Reading the Interface of a Minibinder Against Cytochrome c

The starting design is an 89-residue helical minibinder, modelled with its second and third helices lying across a helical face of cytochrome c from Nitrosococcus.

Target sequence: MNKFTLTSSRIFAIAMLSVVATHPLNAADPEEESKVKEFMQVKLSSSHDVLEGLVEEDFYKILGEAKRMLAMSHASEWYVMKTPKYKEYSTEFRDHLQELIGAAKDKNLDIAARSYSQLTVTCAKCHKHVREEQ

Starting binder sequence: MSDDEEKRAEVDRLLAELKAAADDLRDARARGASREEIAEALRPFDEAFDAALALVLSVPPELRLIFARQLAEKMREINADLDEVGRRQ

In silico complex, binder last:
């Protein structure tokens, strides 16, 4: 049995199921949803690493992870919504990241901890908005 | 060279500079360099990141989204290296 006939057989089997031809397309594409989920998990991991840096007083870990999240906030996977509130929360998130970056460069633990706290509040508000608009 | 090709080449250059500056910072920390030497290595790293981000923000939205992801992935690589040094300290 050769590979090119198996490819044709697989296409035939898919066509016999007819699932693809009758299924409506929607914004909840499973592949796209999976990419966004992975992206958001990476963001959460970076946020956890900032907290670890605060506990360890490791300002280089805080700085690097805050810079990473700032870059992520401009990537395509970040833009899951286009509402005015989502844009506002995105700006607020970036502003708190800039404060955190500054605090890390200054090795100011108190300001870094407060900025991280504000960052987490923005995260909660934004995710609440996203849940309510879905 | 088109403007898009020029911008793509520029981001590649800035990301390479960012990595090189991060490597210098990592190496200074790994040597146990003085606080002054580490601060001197930190400045170019911080400036290289700001330059890369400034480029990201200067381009049209379609390129911005792509370049932002590239910058984020470069920072992931850098952070892994920096975290390794931090665990030894």

At one end of the interface, the binder's Leu25, Arg29 and Ile38 gather around target Tyr60. Along helix 2, binder Phe45 and Phe49 lie against target Lys67, while Asp46 forms salt bridges with target Lys67 and Lys105. On helix 3, binder Leu71 and Met75 cover the stretch from target Gly64 to Ala71, Asn79 hydrogen-bonds to target Gly64 and Glu65, and Asp83 pairs with target Lys61.

All structures and binding changes here are computed, not measured, and reflect how a model rates each variant's interface. Edits always refer to the binder, and each variant is compared with the parent, the best design up to that point.

What does R29M+F45L+D46E+D83E do to the starting design?

Prediction: a large loss. The model cannot place this variant reliably, so there are no new contacts to read. Both acidic edits keep their charge but lengthen side chains that paired with target lysines, and Leu45 removes a ring from beside target Lys67. Even conservative edits can alter fit, though none can be singled out here.

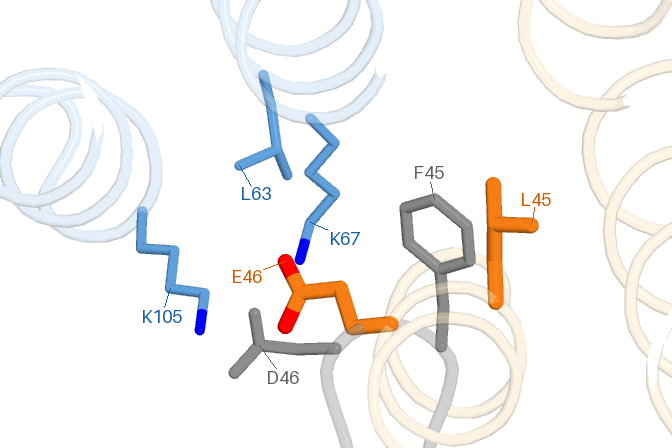
D46E and F45L near target Leu63, Lys67 and Lys105, with old side chains in gray, new ones in orange and target residues in blue. Throughout, dashed lines are the polar contacts of just the one model drawn; the text counts only contacts that most of the models share.

How does R29H+F45Y+D50E+A72S compare?

Prediction: it is strongly disfavored by the calculation. Binder His29 and Tyr45 keep their predecessors' partners, and position 50 stays clear of the target. Ser72 presses on target Met72, which the alanine only grazed. A hydroxyl may be poorly suited to that greasy neighbor, but the contacts do not account for so large a drop.

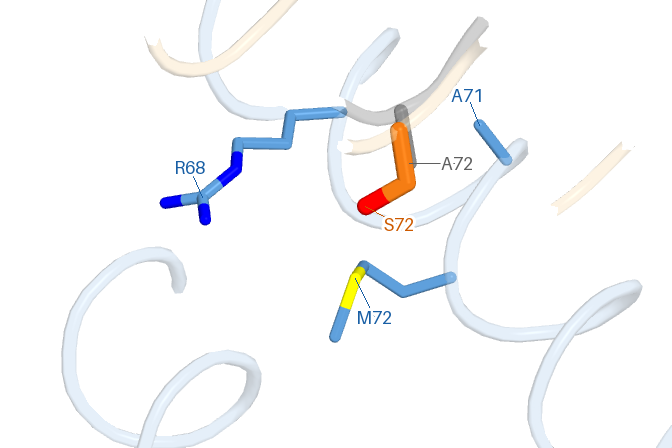
A72S beside target Arg68, Ala71 and Met72.

What follows from A9E+F49W+L65A+R76H?

Prediction: a gain, and this variant becomes the parent. The broader ring of binder Trp49 reaches target Leu70 as well as Lys67. His76 replaces an arginine that sat close to target Arg68, exchanging like-charge crowding for a hydrogen bond. Ala65 rests on target Ser76, where the leucine had reached Tyr79, and binder Arg69 finds a salt bridge with target Glu77. Glu9 lies outside the interface. These changes plausibly outweigh the packing lost at binder Phe45 and Leu53, but the credit is shared.

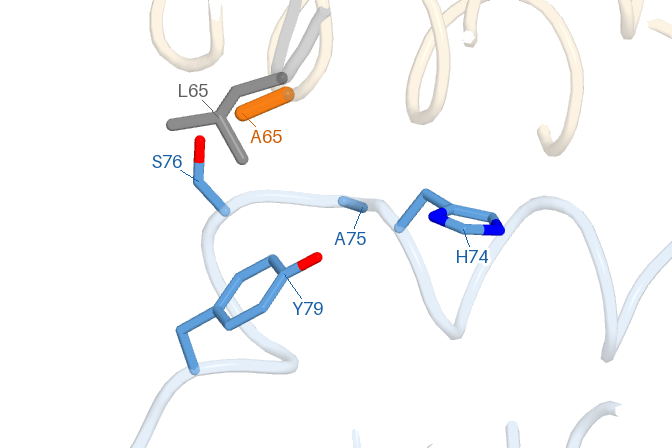
L65A with target His74, Ala75, Ser76 and Tyr79.

What happens when the new parent takes I38D+A72K?

Prediction: it greatly destabilizes the complex. The binder shifts, and although Asp38 hydrogen-bonds to target Tyr60 and pairs with Lys107, Lys72 keeps only the contact with target Met72 and loses Ala71. A long, charged side chain may not fit where alanine sat snugly. New polar contacts alone do not guarantee a better design.

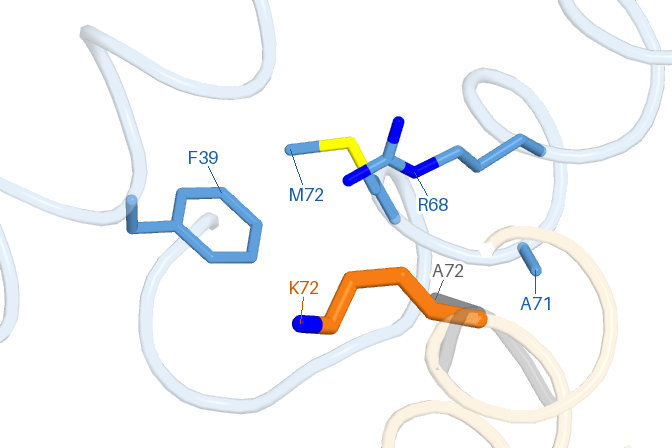
A72K among target Phe39, Arg68, Ala71 and Met72.

What is the effect of L42H+A68G?

Prediction: the pair is advantageous and is carried forward. Binder His42 lays its ring against target Tyr60, while Arg29 loosens there and Asp46 loses its packing on target Lys105. Gly68 gives up the alanine's close contact with target His74 and Ala75, yet a backbone hydrogen bond appears between binder Ala65 and target Ser76. Removing a methyl group may let the two backbones approach each other.

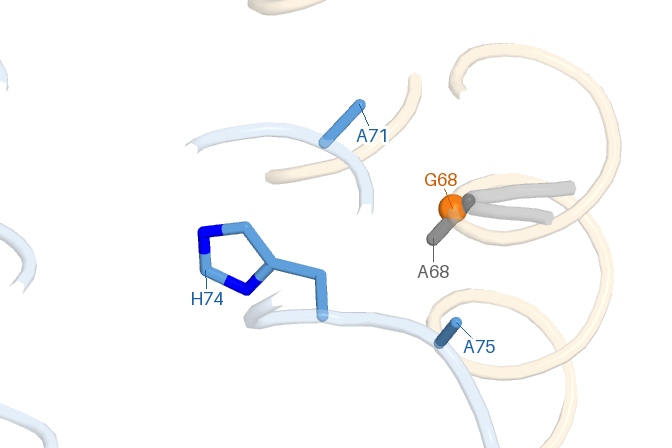
A68G opposite target Ala71, His74 and Ala75.

Where does R29Q+V56I+L71F+H76D lead?

Prediction: it is severely damaging. No dependable binding arrangement emerges. Binder Arg29 and Val56 were peripheral, whereas Leu71 sat on target Ala71 and His76 both touched and hydrogen-bonded to target Arg68. Phenylalanine may crowd the first site, and aspartate, despite its complementary charge, lacks a ring to lay against the arginine.

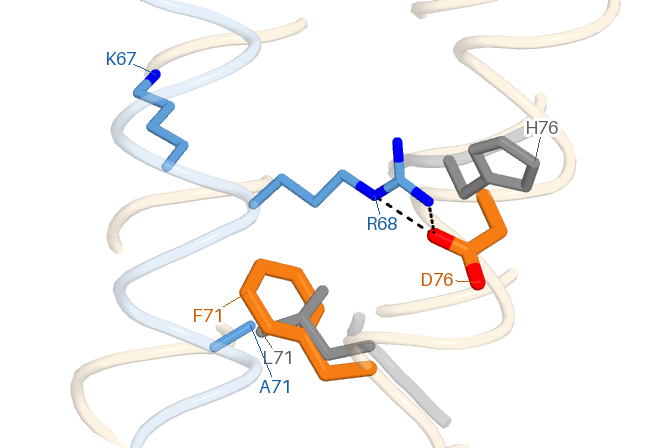
H76D and L71F with target Lys67, Arg68 and Ala71.

How is A65F+L71K received?

Prediction: a large loss, with no trustworthy model of the complex. In the parent, binder Ala65 lies backbone to backbone with target Ser76, which probably leaves little room for a phenyl ring. Lys71 would bring a charge onto the nonpolar target Ala71. Either could be responsible.

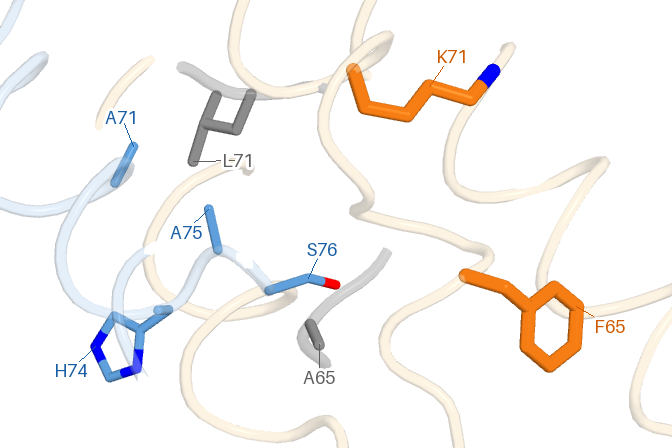
A65F and L71K, laid onto the parent's pose, near target Ala71, His74, Ala75 and Ser76.

What about R64I+R69K, both on helix 3?

Prediction: the calculation disfavors it. Binder Ile64 makes firmer contact with target His74 than the arginine did, and Lys69 keeps the salt bridge to target Glu77 while also touching Ala75. The contacts leave the loss unexplained, although lysine cannot reproduce arginine's flat, widely spread charge.

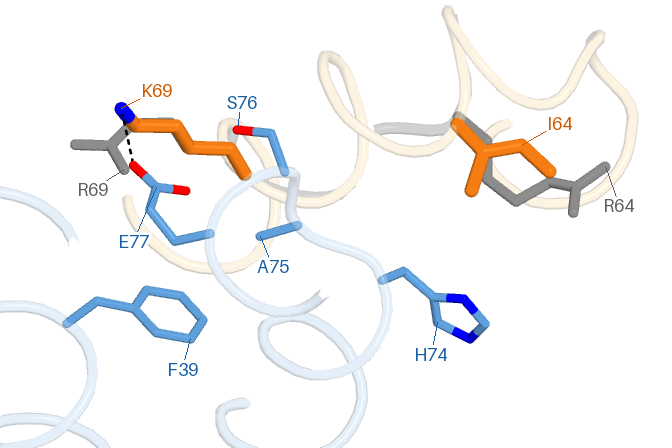
R69K and R64I with target Phe39, His74, Ala75, Ser76 and Glu77.

How does the parent respond to R29A+D46N?

Prediction: it destabilizes the complex. Binder Ala29 surrenders only a glancing contact with target Tyr60. Asn46 hydrogen-bonds to target Lys67 and touches Lys105, but a neutral amide cannot make the aspartate's salt bridge. The missing charge is the likelier cause, though it is not tested alone.

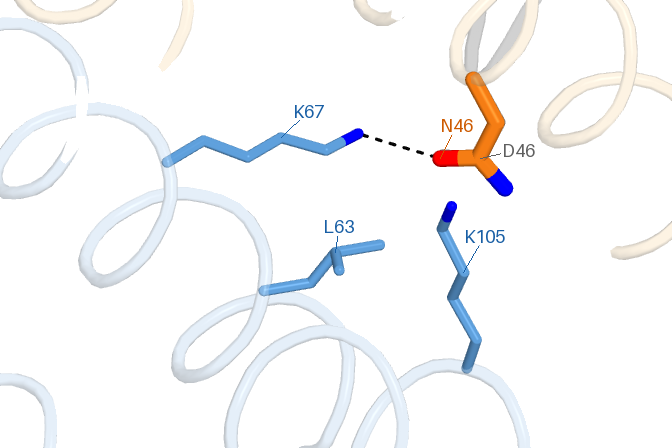
D46N near target Leu63, Lys67 and Lys105.

What comes of A39Y+D50S on helix 2?

Prediction: a steep loss. Binder Ala39 had brushed target Tyr60 and Asp50 had brushed target Lys105, and neither replacement holds a lasting contact. Binder Asp46 even regains its salt bridge with that lysine. Removing an acid near a basic patch may matter, but these small changes do not explain the size of the effect.

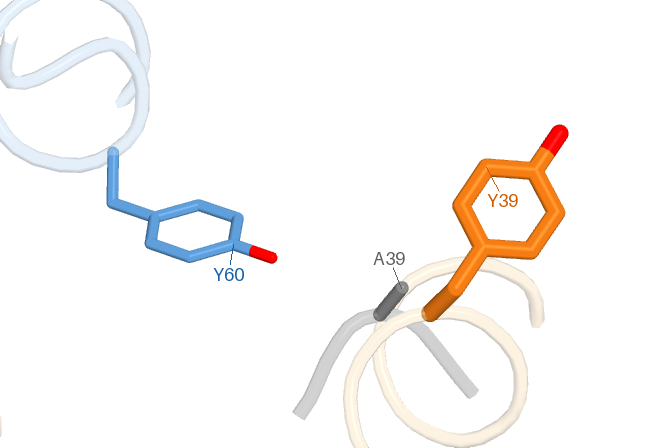
A39Y beside target Tyr60.

How do the two tyrosines of R69Y+D83Y fare?

Prediction: they are strongly disfavored. Binder Tyr69 still touches target Glu77, and Tyr83 lies on target Tyr60 and Lys61, but both salt bridges are gone, as is the backbone bond at binder Ala65. New contacts from binder Asp50 and Val85 apparently do not compensate. Rings seem to be poor substitutes for charge at these sites.

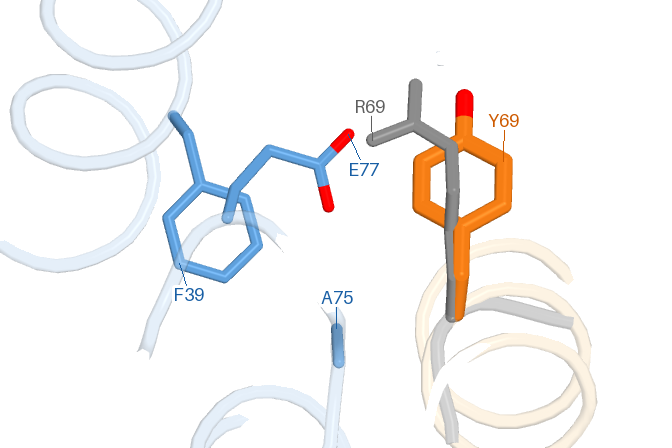
R69Y with target Phe39, Ala75 and Glu77.

What does D46F+R69K bring?

Prediction: it is highly damaging, and the binder's placement becomes uncertain. Phe46 cannot pair with target Lys67 as the aspartate did, and Lys69 again replaces the arginine facing target Glu77. Both positions have already changed in disfavored variants, so the blame cannot be divided.

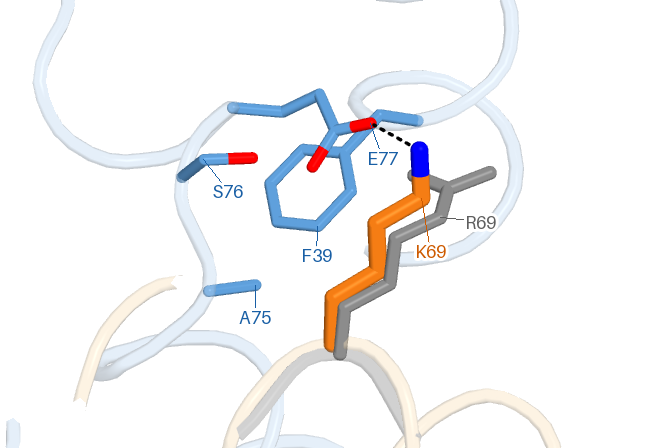
R69K near target Phe39, Ala75, Ser76 and Glu77.

How does R29V+A39D+R64H+N79Q turn out?

Prediction: it is tolerated, with essentially no change, so the parent stays. Binder Asp39 hydrogen-bonds to target Tyr60 and pairs with Lys107, His64 hydrogen-bonds to target His74 and touches Tyr79, and Val29 leaves the interface. Meanwhile Gln79 loses the asparagine's hydrogen bonds to target Gly64 and Glu65, binder Met75 slips off that glycine, and binder Asp83 nears the like-charged target Asp49. Gains and losses may simply cancel.

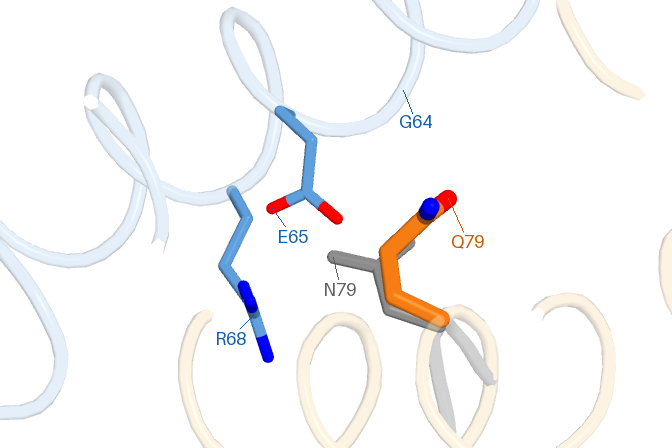
N79Q with target Gly64, Glu65 and Arg68, the old binder laid onto the new pose.

What is the result of R69T+A72V?

Prediction: a large loss. Binder Thr69 hydrogen-bonds to target Glu77 and the backbone of Ser76, but offers no charge. Val72 keeps the alanine's partners, while binder Met75 and His76 lose their packing on target Lys67 and Arg68, respectively. The branched valine may prop helix 3 away from the surface.

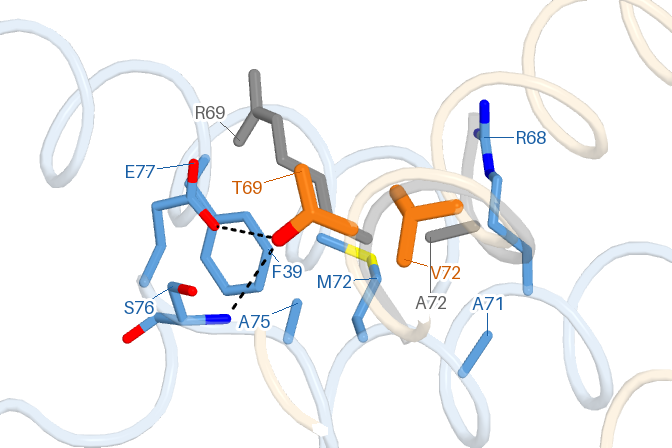
A72V and R69T with target Phe39, Arg68, Ala71, Met72, Ala75, Ser76 and Glu77.

What happens with G68E+N79Q?

Prediction: it sharply destabilizes the complex, leaving no reliable pose. Since Gln79 appeared in a tolerated variant, suspicion falls on binder Glu68, which puts bulk and charge where glycine lay close to target Ala71, His74 and Ala75. That remains an inference, because other edits may have cushioned Gln79 earlier.

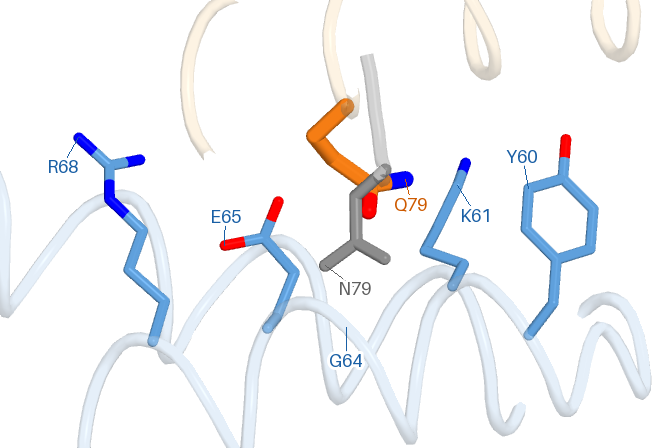
N79Q near target Tyr60, Lys61, Gly64, Glu65 and Arg68.

How does helix 3 take R64E+L71I+N79S+D83E?

Prediction: the set is heavily disfavored. The binder moves, with Glu64 hydrogen-bonding to target His74 and Tyr79 and Ile71 staying on target Ala71. Ser79 keeps a bond to target Glu65 but loses the one to the Gly64 backbone, and Glu83 exchanges the salt bridge with target Lys61 for a place near the acidic Asp49. Binder Met75 and His76 also lose packing on target Gly64 and Arg68, suggesting a poorer seat for the helix.

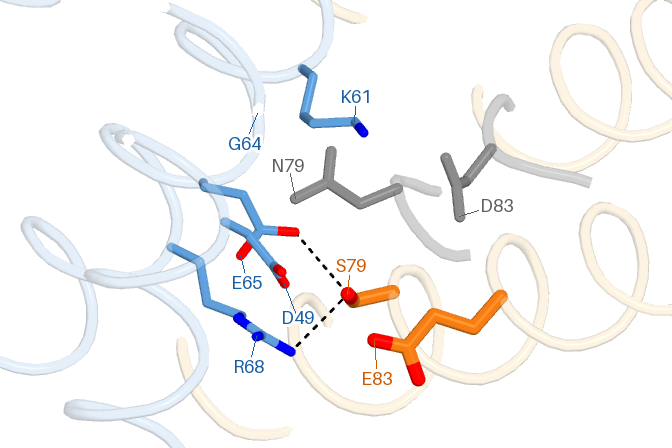
N79S and D83E with target Asp49, Lys61, Gly64, Glu65 and Arg68.

What does the calculation make of H42F+P61E+A65E+H76D?

Prediction: a major loss, without a credible arrangement to inspect. Binder Pro61 made no lasting contact, but the other edits replace residues resting on target Tyr60, Ser76 and Arg68. Glu65 would also bring an acid near target Glu77. As before, a variant that enlarges position 65 or places aspartate at 76 fares poorly.

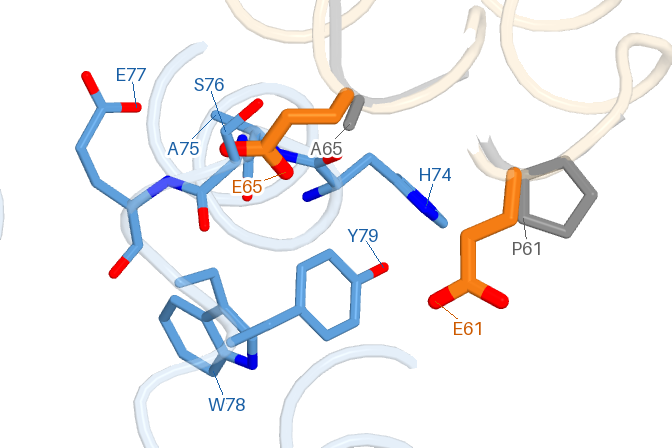
A65E and P61E, laid onto the parent's pose, near target His74, Ala75, Ser76, Glu77, Trp78 and Tyr79.

How does F45M+L53Y compare with the parent?

Prediction: it stabilizes the complex and becomes the parent. Binder Leu53 only skimmed target Leu70 and Gln98, whereas Tyr53 lies against Leu70 and His74 and hydrogen-bonds to the histidine. A ring with a polar tip suits this mixed patch. Met45 makes no lasting contact, so the tyrosine is the likelier contributor. The gain comes despite losing the backbone bond at binder Ala65 and the packing of binder Leu57 on target His74.

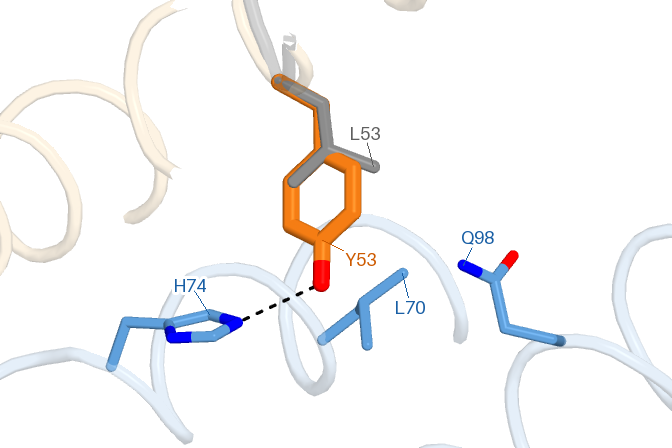
L53Y with target Leu70, His74 and Gln98.

What does I38F+A39L+L57F+R64Q do?

Prediction: a loss. Binder Phe38 settles on target Tyr60, Phe57 settles on target His74, Gln64 adds a hydrogen bond to that histidine, and Leu39 makes only glancing contacts. The added contacts do not explain the result, though binder His42 and Tyr53 already serve these target rings, perhaps leaving little to gain.

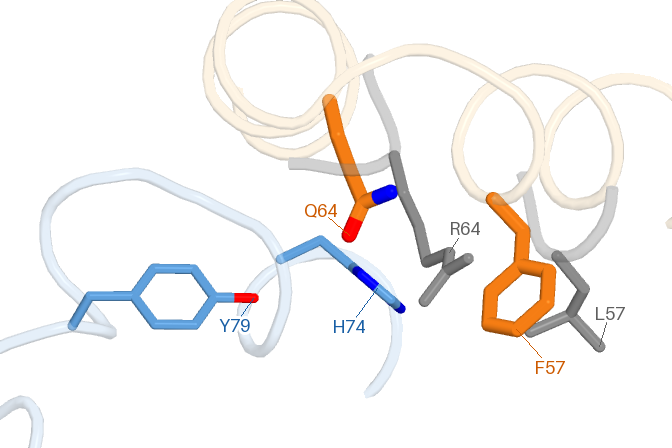
R64Q and L57F near target His74 and Tyr79.

The best design overall carries A9E+L42H+F45M+F49W+L53Y+L65A+A68G+R76H. It shows a large predicted gain over the start, and its interface is modelled with confidence.

Final binder sequence: MSDDEEKREEVDRLLAELKAAADDLRDARARGASREEIAEAHRPMDEAWDAAYALVLSVPPELRAIFGRQLAEKMHEINADLDEVGRRQ

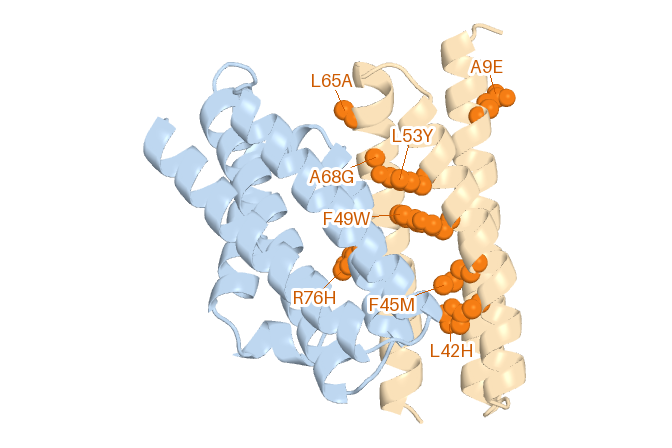
The final complex, with the target in pale blue, the binder in pale orange and the side chains that differ from the start as orange spheres.

So what does this target want from a binder? The predictions favor rings along helix 2: His42 on target Tyr60, Trp49 across target Lys67, Leu70 and Ala71, and Tyr53 on target Leu70 and His74, with binder Val56 and Arg64 also touching that histidine. On helix 3 they favor small residues at 65, 68 and 72, facing the stretch from target Ala71 to Ser76, along with nonpolar Leu71 and Met75 over target Ala71, Gly64 and Arg68.

The favored polar contacts are binder Asp46 with target Lys67, binder Arg69 with target Glu77, binder His76 with target Arg68, and binder Asn79 with target Gly64 and Glu65. Position 29 appears to matter less once His42 is present.

The calculations argue against bulk or charge at the small helix 3 positions, against replacing binder Asp46, Arg69 or Leu71 even with close relatives, and against aspartate at 76. Replacing binder Asp83 also fared poorly, although it is not among the final design's steady contacts. Because every variant combines edits, these are patterns across the predictions, and no single residue's effect is proven.